A binder for this site on the SiaC family regulatory phosphoprotein domain-containing protein from Bacteroidota faces a mixed chemical problem. It must cover leucine and phenylalanine side chains on a largely helical surface while accommodating the charged and polar groups around them. Every structure and effect on binding described here comes from computation, not from experiment.

Target sequence: MNPIKIEGTEDTPAVCLDKTIGVFEVSGRSLPEDAAGFYAPILKWLENYAADPNPKTEFTIKLEYFNTASSKLLLDLLTRLEKISNAKILWYSYEDDEDMQEAGQEFSELVEVPFELKNF

Starting minibinder: SREEDEKMMADLDEALKYIDKSEKLDAENEDPELVERLFDKAMEIRMKYPQLRKDYEEATKEAGGDKRALRKLMGKARFRAIIHTRKRLA

In silico complex, binder last:
């Protein structure tokens, strides 16, 4: 299956999804004008990946900020991982960013995948 | 119920159009009157739902008249409402 590599911009995250090397990462800032459109290929990729996943999947979220529209798509993304055996979510936040830390905590309570809340 | 959650999510999605514009203007320190009007329009949609109205009342009390504090508190409440409602519908 072909990898996804999206370069980040000031307003859209960088994305690297590569089954062969085992990299699953979303990083940067998420304020896309069309959140559903931006995340649609990512959600589709994960759907296909879930049909034949790697033995272990570590999905890394290194978002410095995300807007309210992105929060729905992030939930959908993280929920897709519930179908994947031996998946784990690494949620990064700055130590002084209580809002991002709280967001990670809230997602971890809703999504049935183990979270590790980490600092940059 | 599922029907109630679907209706609430649709209304919250509609309110997001106003919130996204309001937050962008606020972050740029532009047009504070429009920031407040867009916020108020989003709150009108929220008033349809007693559980969301309660969040507004609590946030208003905590903000103590500080409009920016109110918008921040409501942003946190909105985030929780959206992700919890969407998860129930999943």
């Amino acid at each position: 299956m072909n990898p996804i590599k999206i370069e980040g911009t000031e307003d859209t995250p960088a994305v690297c999804l590569d089954k062969t090397i085992g990299v699953f990462e979303v990083s940067g800032r998420s304020l896309p004008e069309d959140a559903a459109g931006f995340y649609a290929p990512i959600l589709k990729w994960l759907e296909n990946y879930a049909a034949d996943p790697n033995p272990k999947t570590e999905f890394t979220i290194k978002l410095e900020y995300f807007n309210t529209a992105s929060s729905k798509l992030l939930l959908d993304l993280l929920t897709r991982l519930e179908k994947i055996s031996n998946a784990k979510i690494l949620w990064y936040s700055y130590e002084d960013d209580e809002d991002m830390q709280e967001a990670g905590q809230e997602f971890s309570e809703l999504v049935e995948v183990p979270f590790e809340l980490k600092n940059f | 119920s599922r029907e109630e959650d679907e209706k609430m999510m649709a209304d919250l999605d509609e309110a997001l159009k106003y919130i996204d514009k309001s937050e962008k203007l606020d972050a740029e320190n532009e047009d504070p009157e429009l920031v407040e009007r867009l916020f108020d329009k989003a709150m009108e949609i929220r008033m349809k739902y007693p559980q969301l109205r309660k969040d507004y009342e609590e946030a208003t009390k905590e903000a103590g008249g500080d409009k920016r504090a109110l918008r921040k508190l409501m942003g946190k409440a909105r985030f929780r409402a959206i992700i919890h409602t969407r998860k129930r519908l999943a």

The 90-residue binder meets the target through helices 1 and 4. Each trial makes one replacement in the parent sequence, meaning the best design so far.

## Trial 1: A90->L

A90->L brings a large predicted gain and enters the parent sequence. Alanine, in the binder's terminal loop, has no lasting contact, whereas leucine rests against target D76 and T79. Binder K87 also picks up target L75. The larger side chain probably extends the buried surface.

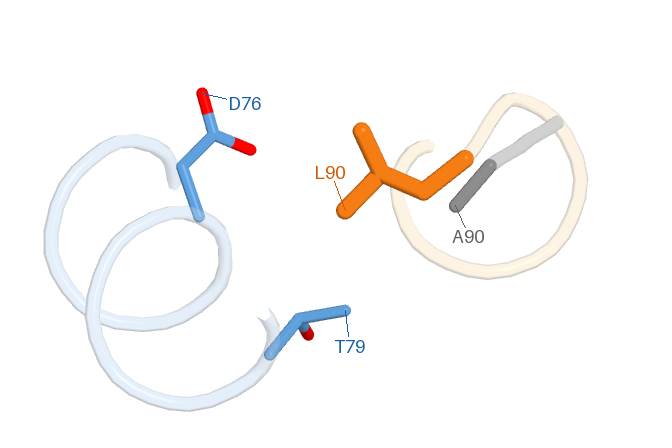
A90->L beside target D76 and T79, with the old side chain gray, the new one orange and target residues blue. Here and below, any dashes link polar atoms that lie close in one sampled model; a bond that most other predictions lack is treated as absent in the text.

## Trial 2: I83->L

I83->L, in helix 4, gives a predicted loss and is set aside. Leucine retains isoleucine's contacts with target S71, F107 and L110 and adds target L75, so the contacts alone do not explain the result.

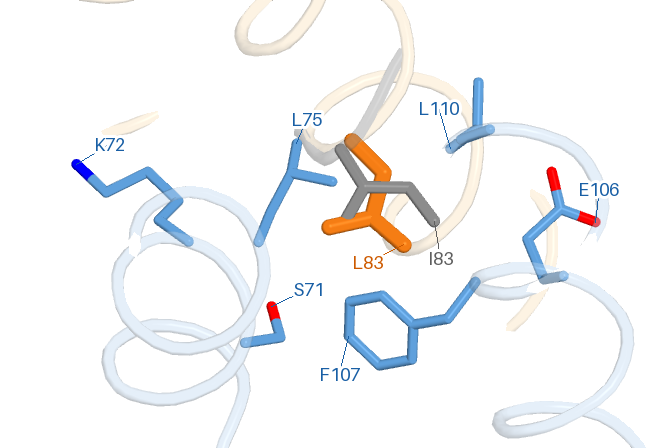
I83->L among target S71, L75, F107 and L110.

## Trial 3: I83->K

A large predicted loss follows I83->K, and isoleucine stays. The variant cannot be placed on the target with confidence. A likely cause is the cost of burying a charge beside target F107 and L110.

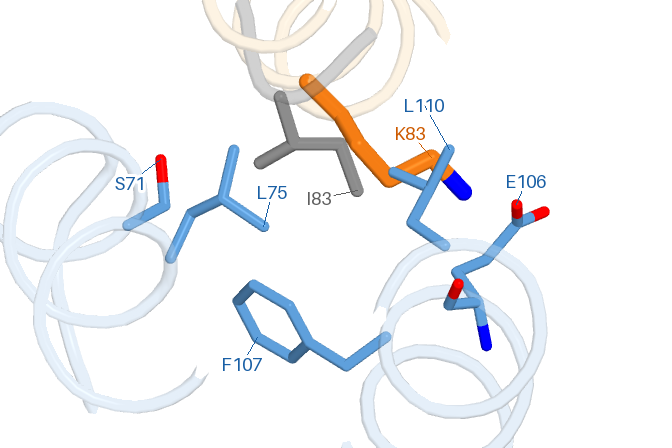
I83->K, laid onto the earlier pose, near target L75, F107 and L110.

## Trial 4: R78->L

R78->L, in helix 4, yields a predicted gain and is carried forward. Arginine lies against target T68, while leucine makes no stable contact. Binder D20, however, now touches target N67 and hydrogen-bonds to the backbone of target T68 and A69. The benefit seems indirect: removing arginine may let helix 1 settle there.

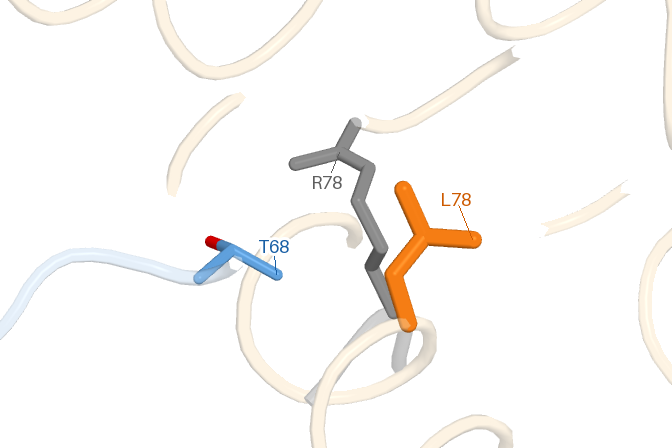
R78->L near target T68.

## Trial 5: F79->L

With F79->L the predicted loss is large, so the parent sequence stands. From helix 4, phenylalanine spans target F66, S71, A103, E106 and F107. Leucine, though also hydrophobic, may be too short to fill this space, and no reliable binding arrangement emerges.

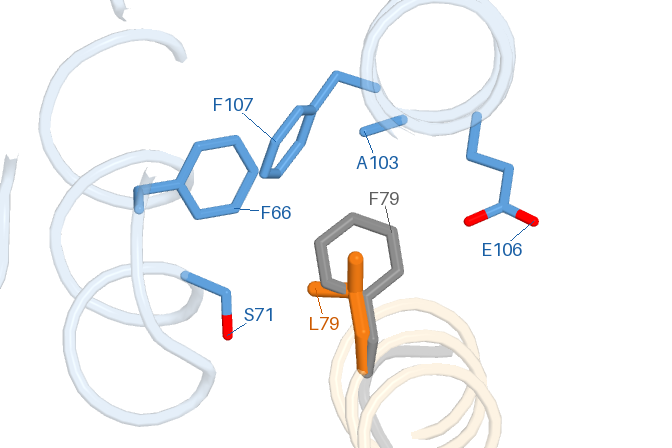
F79->L with target F66, S71, A103, E106 and F107.

## Trial 6: R86->I

R86->I, in helix 4, produces a predicted loss and is dropped. Arginine lies along target K72 and L75 and forms a salt bridge with target D76. Isoleucine cannot pair with that charge, and the binder sits differently, bringing I86 against target F66 and S71.

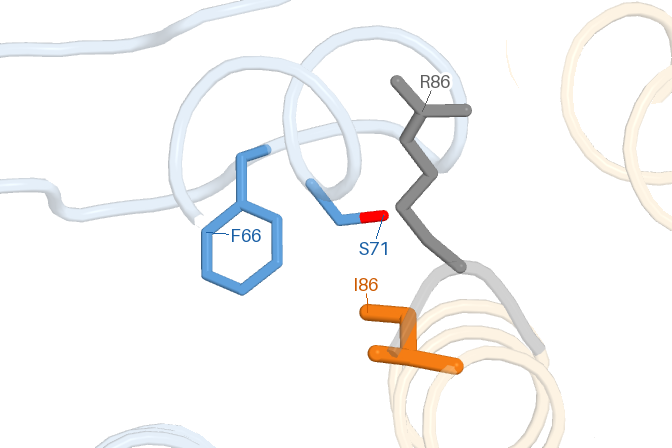
R86->I by target F66 and S71, with the old binder laid onto the new pose.

## Trial 7: K72->R

K72->R, in the binder's helix 4, leaves predicted binding about the same and is not adopted. Both side chains form a salt bridge with target D99, suggesting that either positive group serves.

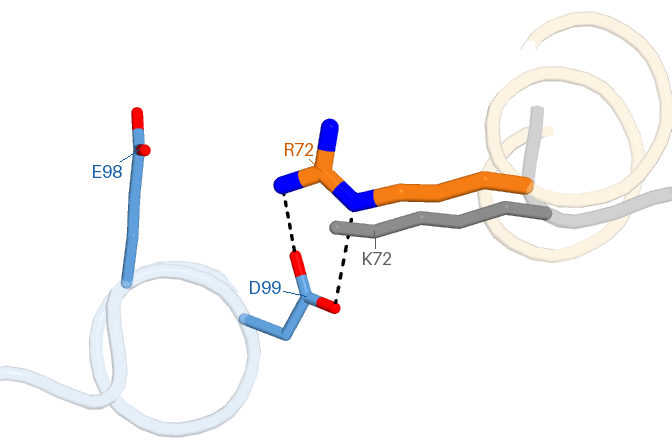
Binder K72->R opposite target E98 and D99.

## Trial 8: R86->A

The outcome of R86->A is a predicted loss, so arginine remains. Alanine only grazes target K72 and L75 and forfeits the salt bridge to target D76. Binder D20 also loses its hold on target N67, T68 and A69, so the cost may be spread across both helices.

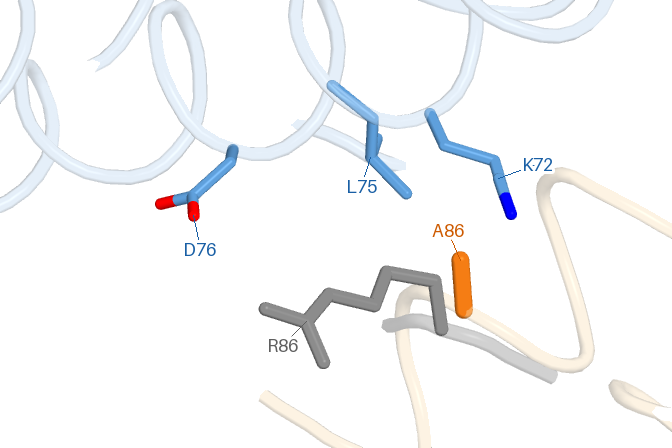
R86->A beside target K72, L75 and D76.

## Trial 9: I83->Y

I83->Y incurs a large predicted loss and is discarded. Tyrosine still touches target L75 and L110, even hydrogen-bonding to the latter's backbone, but gives up target S71, E106 and F107. The binder shifts, rearranging the contacts of helix 1. The ring is probably too bulky for isoleucine's place.

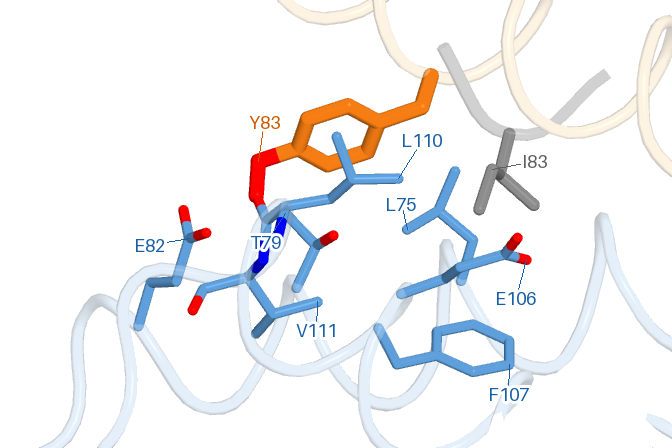
I83->Y among target L75, E106, F107 and L110.

## Trial 10: I83->L

I83->L, now in a parent sequence containing L78, again gives a predicted loss and is not kept. Leucine preserves isoleucine's partners except target E106, and binder K87 loses target T79. Since the two side chains are isomers, shape is the likely difference.

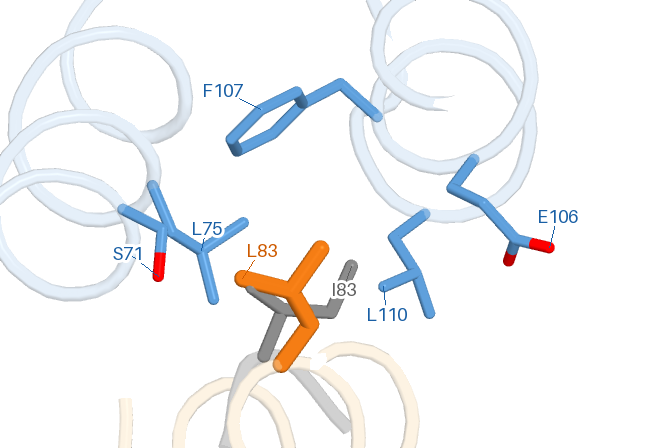
I83->L with target S71, L75, E106, F107 and L110.

## Trial 11: L16->A

A predicted gain accompanies L16->A, in helix 1, and it joins the parent sequence. Leucine touches target T68 and A69, alanine only the former. Yet binder I19 and D20 now lean on target T68, and D20 gains a hydrogen bond to it. A smaller residue apparently lets its neighbors approach more closely.

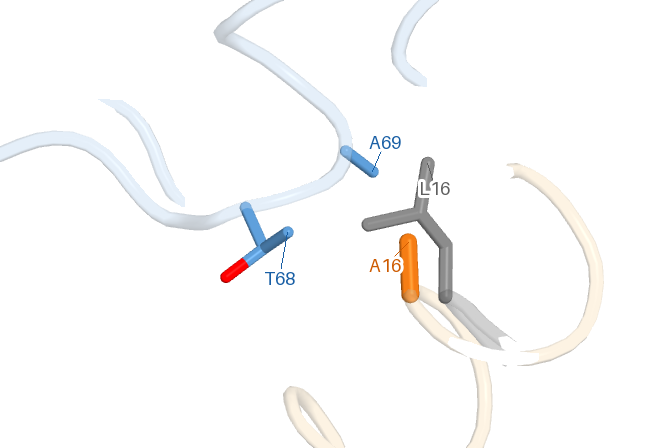
L16->A next to target T68 and A69.

## Trial 12: I19->F

I19->F, in helix 1, makes little predicted difference, and isoleucine is retained. Isoleucine rests on target T68, which the larger ring merely brushes, so this contact may contribute little by itself.

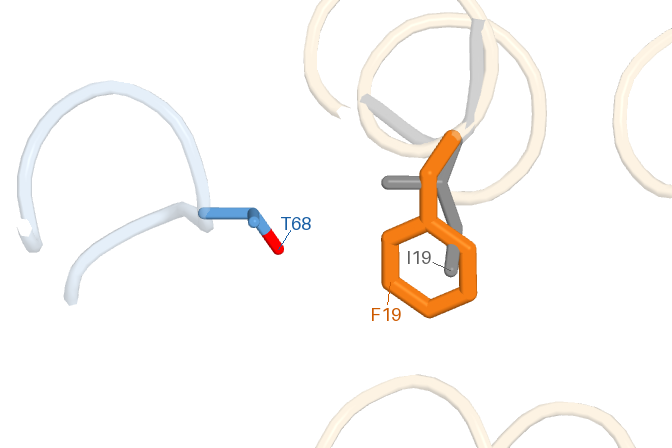
I19->F near target T68.

## Trial 13: D20->L

D20->L, in helix 1, causes a large predicted loss and is set aside. Leucine contacts target L31 and abandons aspartate's hydrogen bonds to target T68 and A69. Binder A16 and I19 also leave target T68, suggesting that aspartate anchors this stretch of helix.

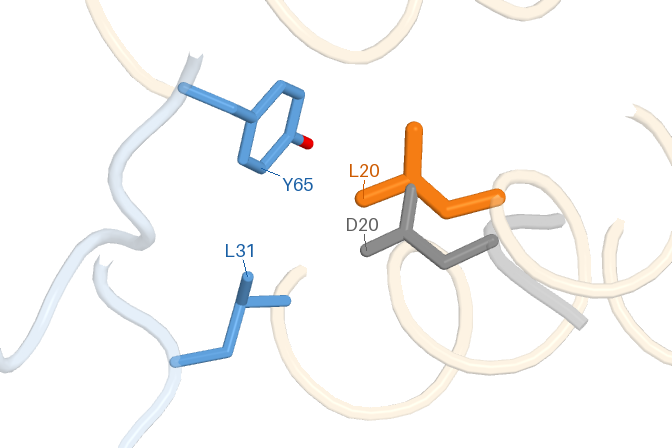
D20->L by target L31 and Y65, with the old binder laid onto the new pose.

## Trial 14: F79->R

Predicted binding is essentially unchanged by F79->R, which is not carried forward. Arginine keeps target F66 and S71, but trades target A103, E106 and F107 for packing and a hydrogen bond with target T68. Salt bridges also appear from binder K24 to target D11 and from binder R80 to target E106. These polar contacts may offset the lost ring.

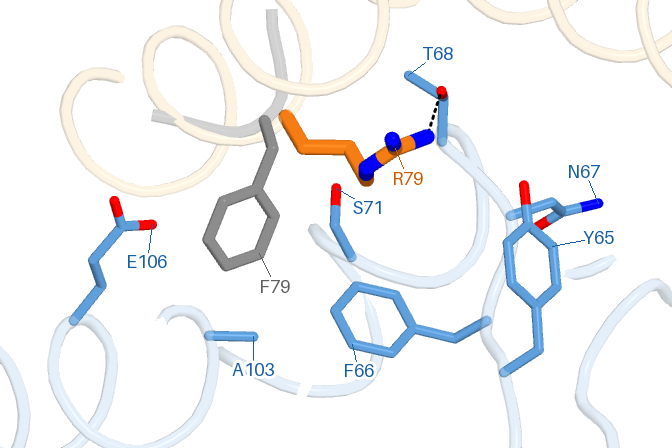
F79->R among target F66, T68, S71, A103 and E106.

## Trial 15: E23->Q

E23->Q, in helix 1, is predicted to be about neutral, and glutamate stays. Acid and amide both hydrogen-bond to target Y65, so the charge appears dispensable.

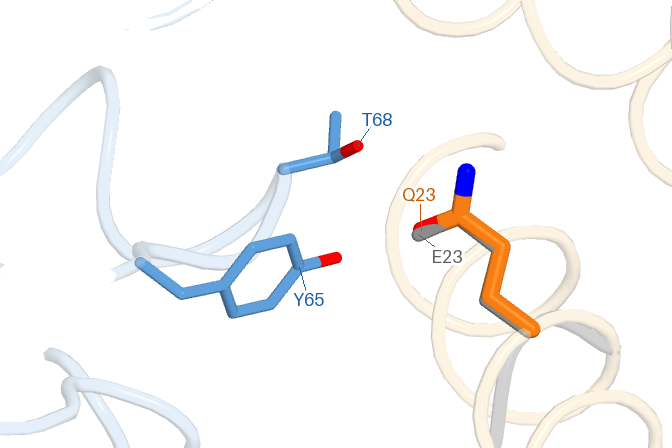
E23->Q beside target Y65 and T68.

## Trial 16: D20->I

D20->I results in a predicted loss and is dropped. Isoleucine touches target A69, but its side chain cannot accept aspartate's hydrogen bonds, and binder I19 loses target T68. Nonpolar contact seems a poor substitute here.

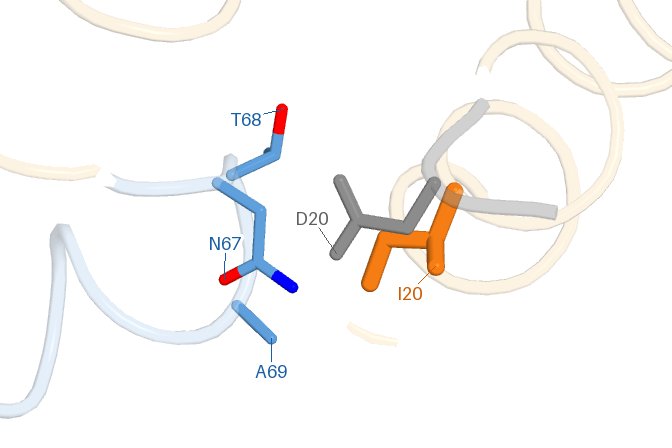
D20->I with target N67, T68 and A69.

## Trial 17: D20->P

For D20->P the predicted loss is large, and aspartate remains. Proline has no persistent contact with the target. Besides removing the hydrogen-bonding side chain, it may distort helix 1, because its backbone nitrogen cannot donate a helical hydrogen bond.

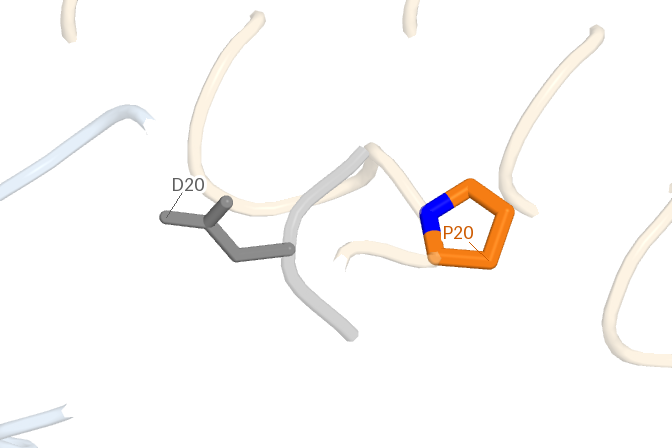
D20->P, with the old binder laid onto the new pose and no target residue close enough to draw.

## Trial 18: I83->V

I83->V shows no clear predicted gain or loss, leaving the parent sequence as it is. Valine meets target S71, L75, F107 and L110 but not E106, just as leucine does, so that missing contact cannot alone explain leucine's loss. Valine and isoleucine both branch at the beta carbon, which may be the shape this site prefers.

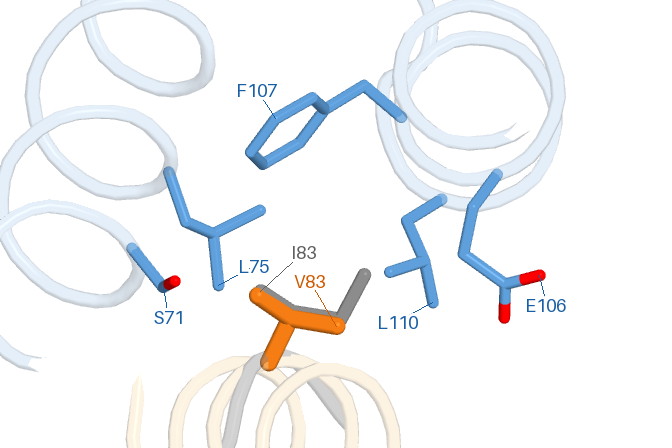
I83->V among target S71, L75, E106, F107 and L110.

## Trial 19: K87->R

K87->R, in helix 4, holds predicted binding roughly level and is not adopted. Arginine keeps the salt bridge to target E82, adds one to target E112, and exchanges packing against target L110 for a hydrogen bond to its backbone. Binder L90 loses target D76, which may cancel any benefit.

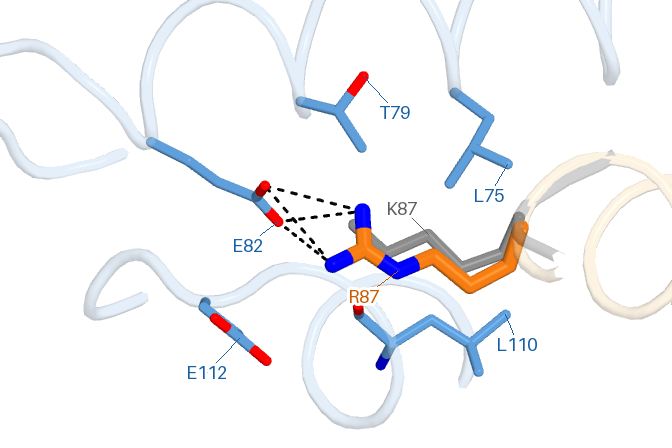
K87->R near target E82, L110 and E112.

## What the target favors

The best design combines A90->L, R78->L and L16->A, for a large predicted gain over the start.

Final sequence: SREEDEKMMADLDEAAKYIDKSEKLDAENEDPELVERLFDKAMEIRMKYPQLRKDYEEATKEAGGDKRALRKLMGKALFRAIIHTRKRLL

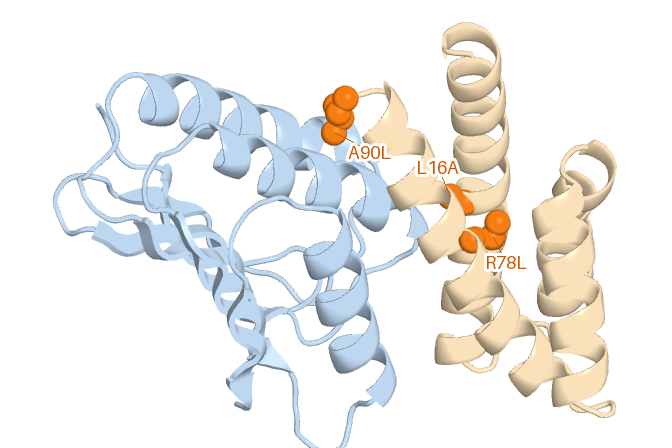
The final complex, with the target pale blue, the binder pale orange, and the replaced side chains A16, L78 and L90 as orange spheres.

On binder helix 4, the predictions favor a beta-branched hydrophobic residue at 83, isoleucine or valine, against target L75, F107 and L110. Leucine fares worse there, and lysine and tyrosine far worse. Binder position 79 accepts phenylalanine or arginine, but not leucine. Arginine at 86, paired with target D76, is preferred to alanine or isoleucine, and leucine at 90 extends the interface over target D76 and T79.

On helix 1, the predictions favor aspartate at 20, hydrogen-bonded to the backbone of target T68 and A69, and disfavor leucine, isoleucine and proline. Alanine at binder position 16 and leucine at 78 appear to help by leaving room for that anchor. Conservative replacements at binder positions 23, 72 and 87 keep their polar partners and change predicted binding little.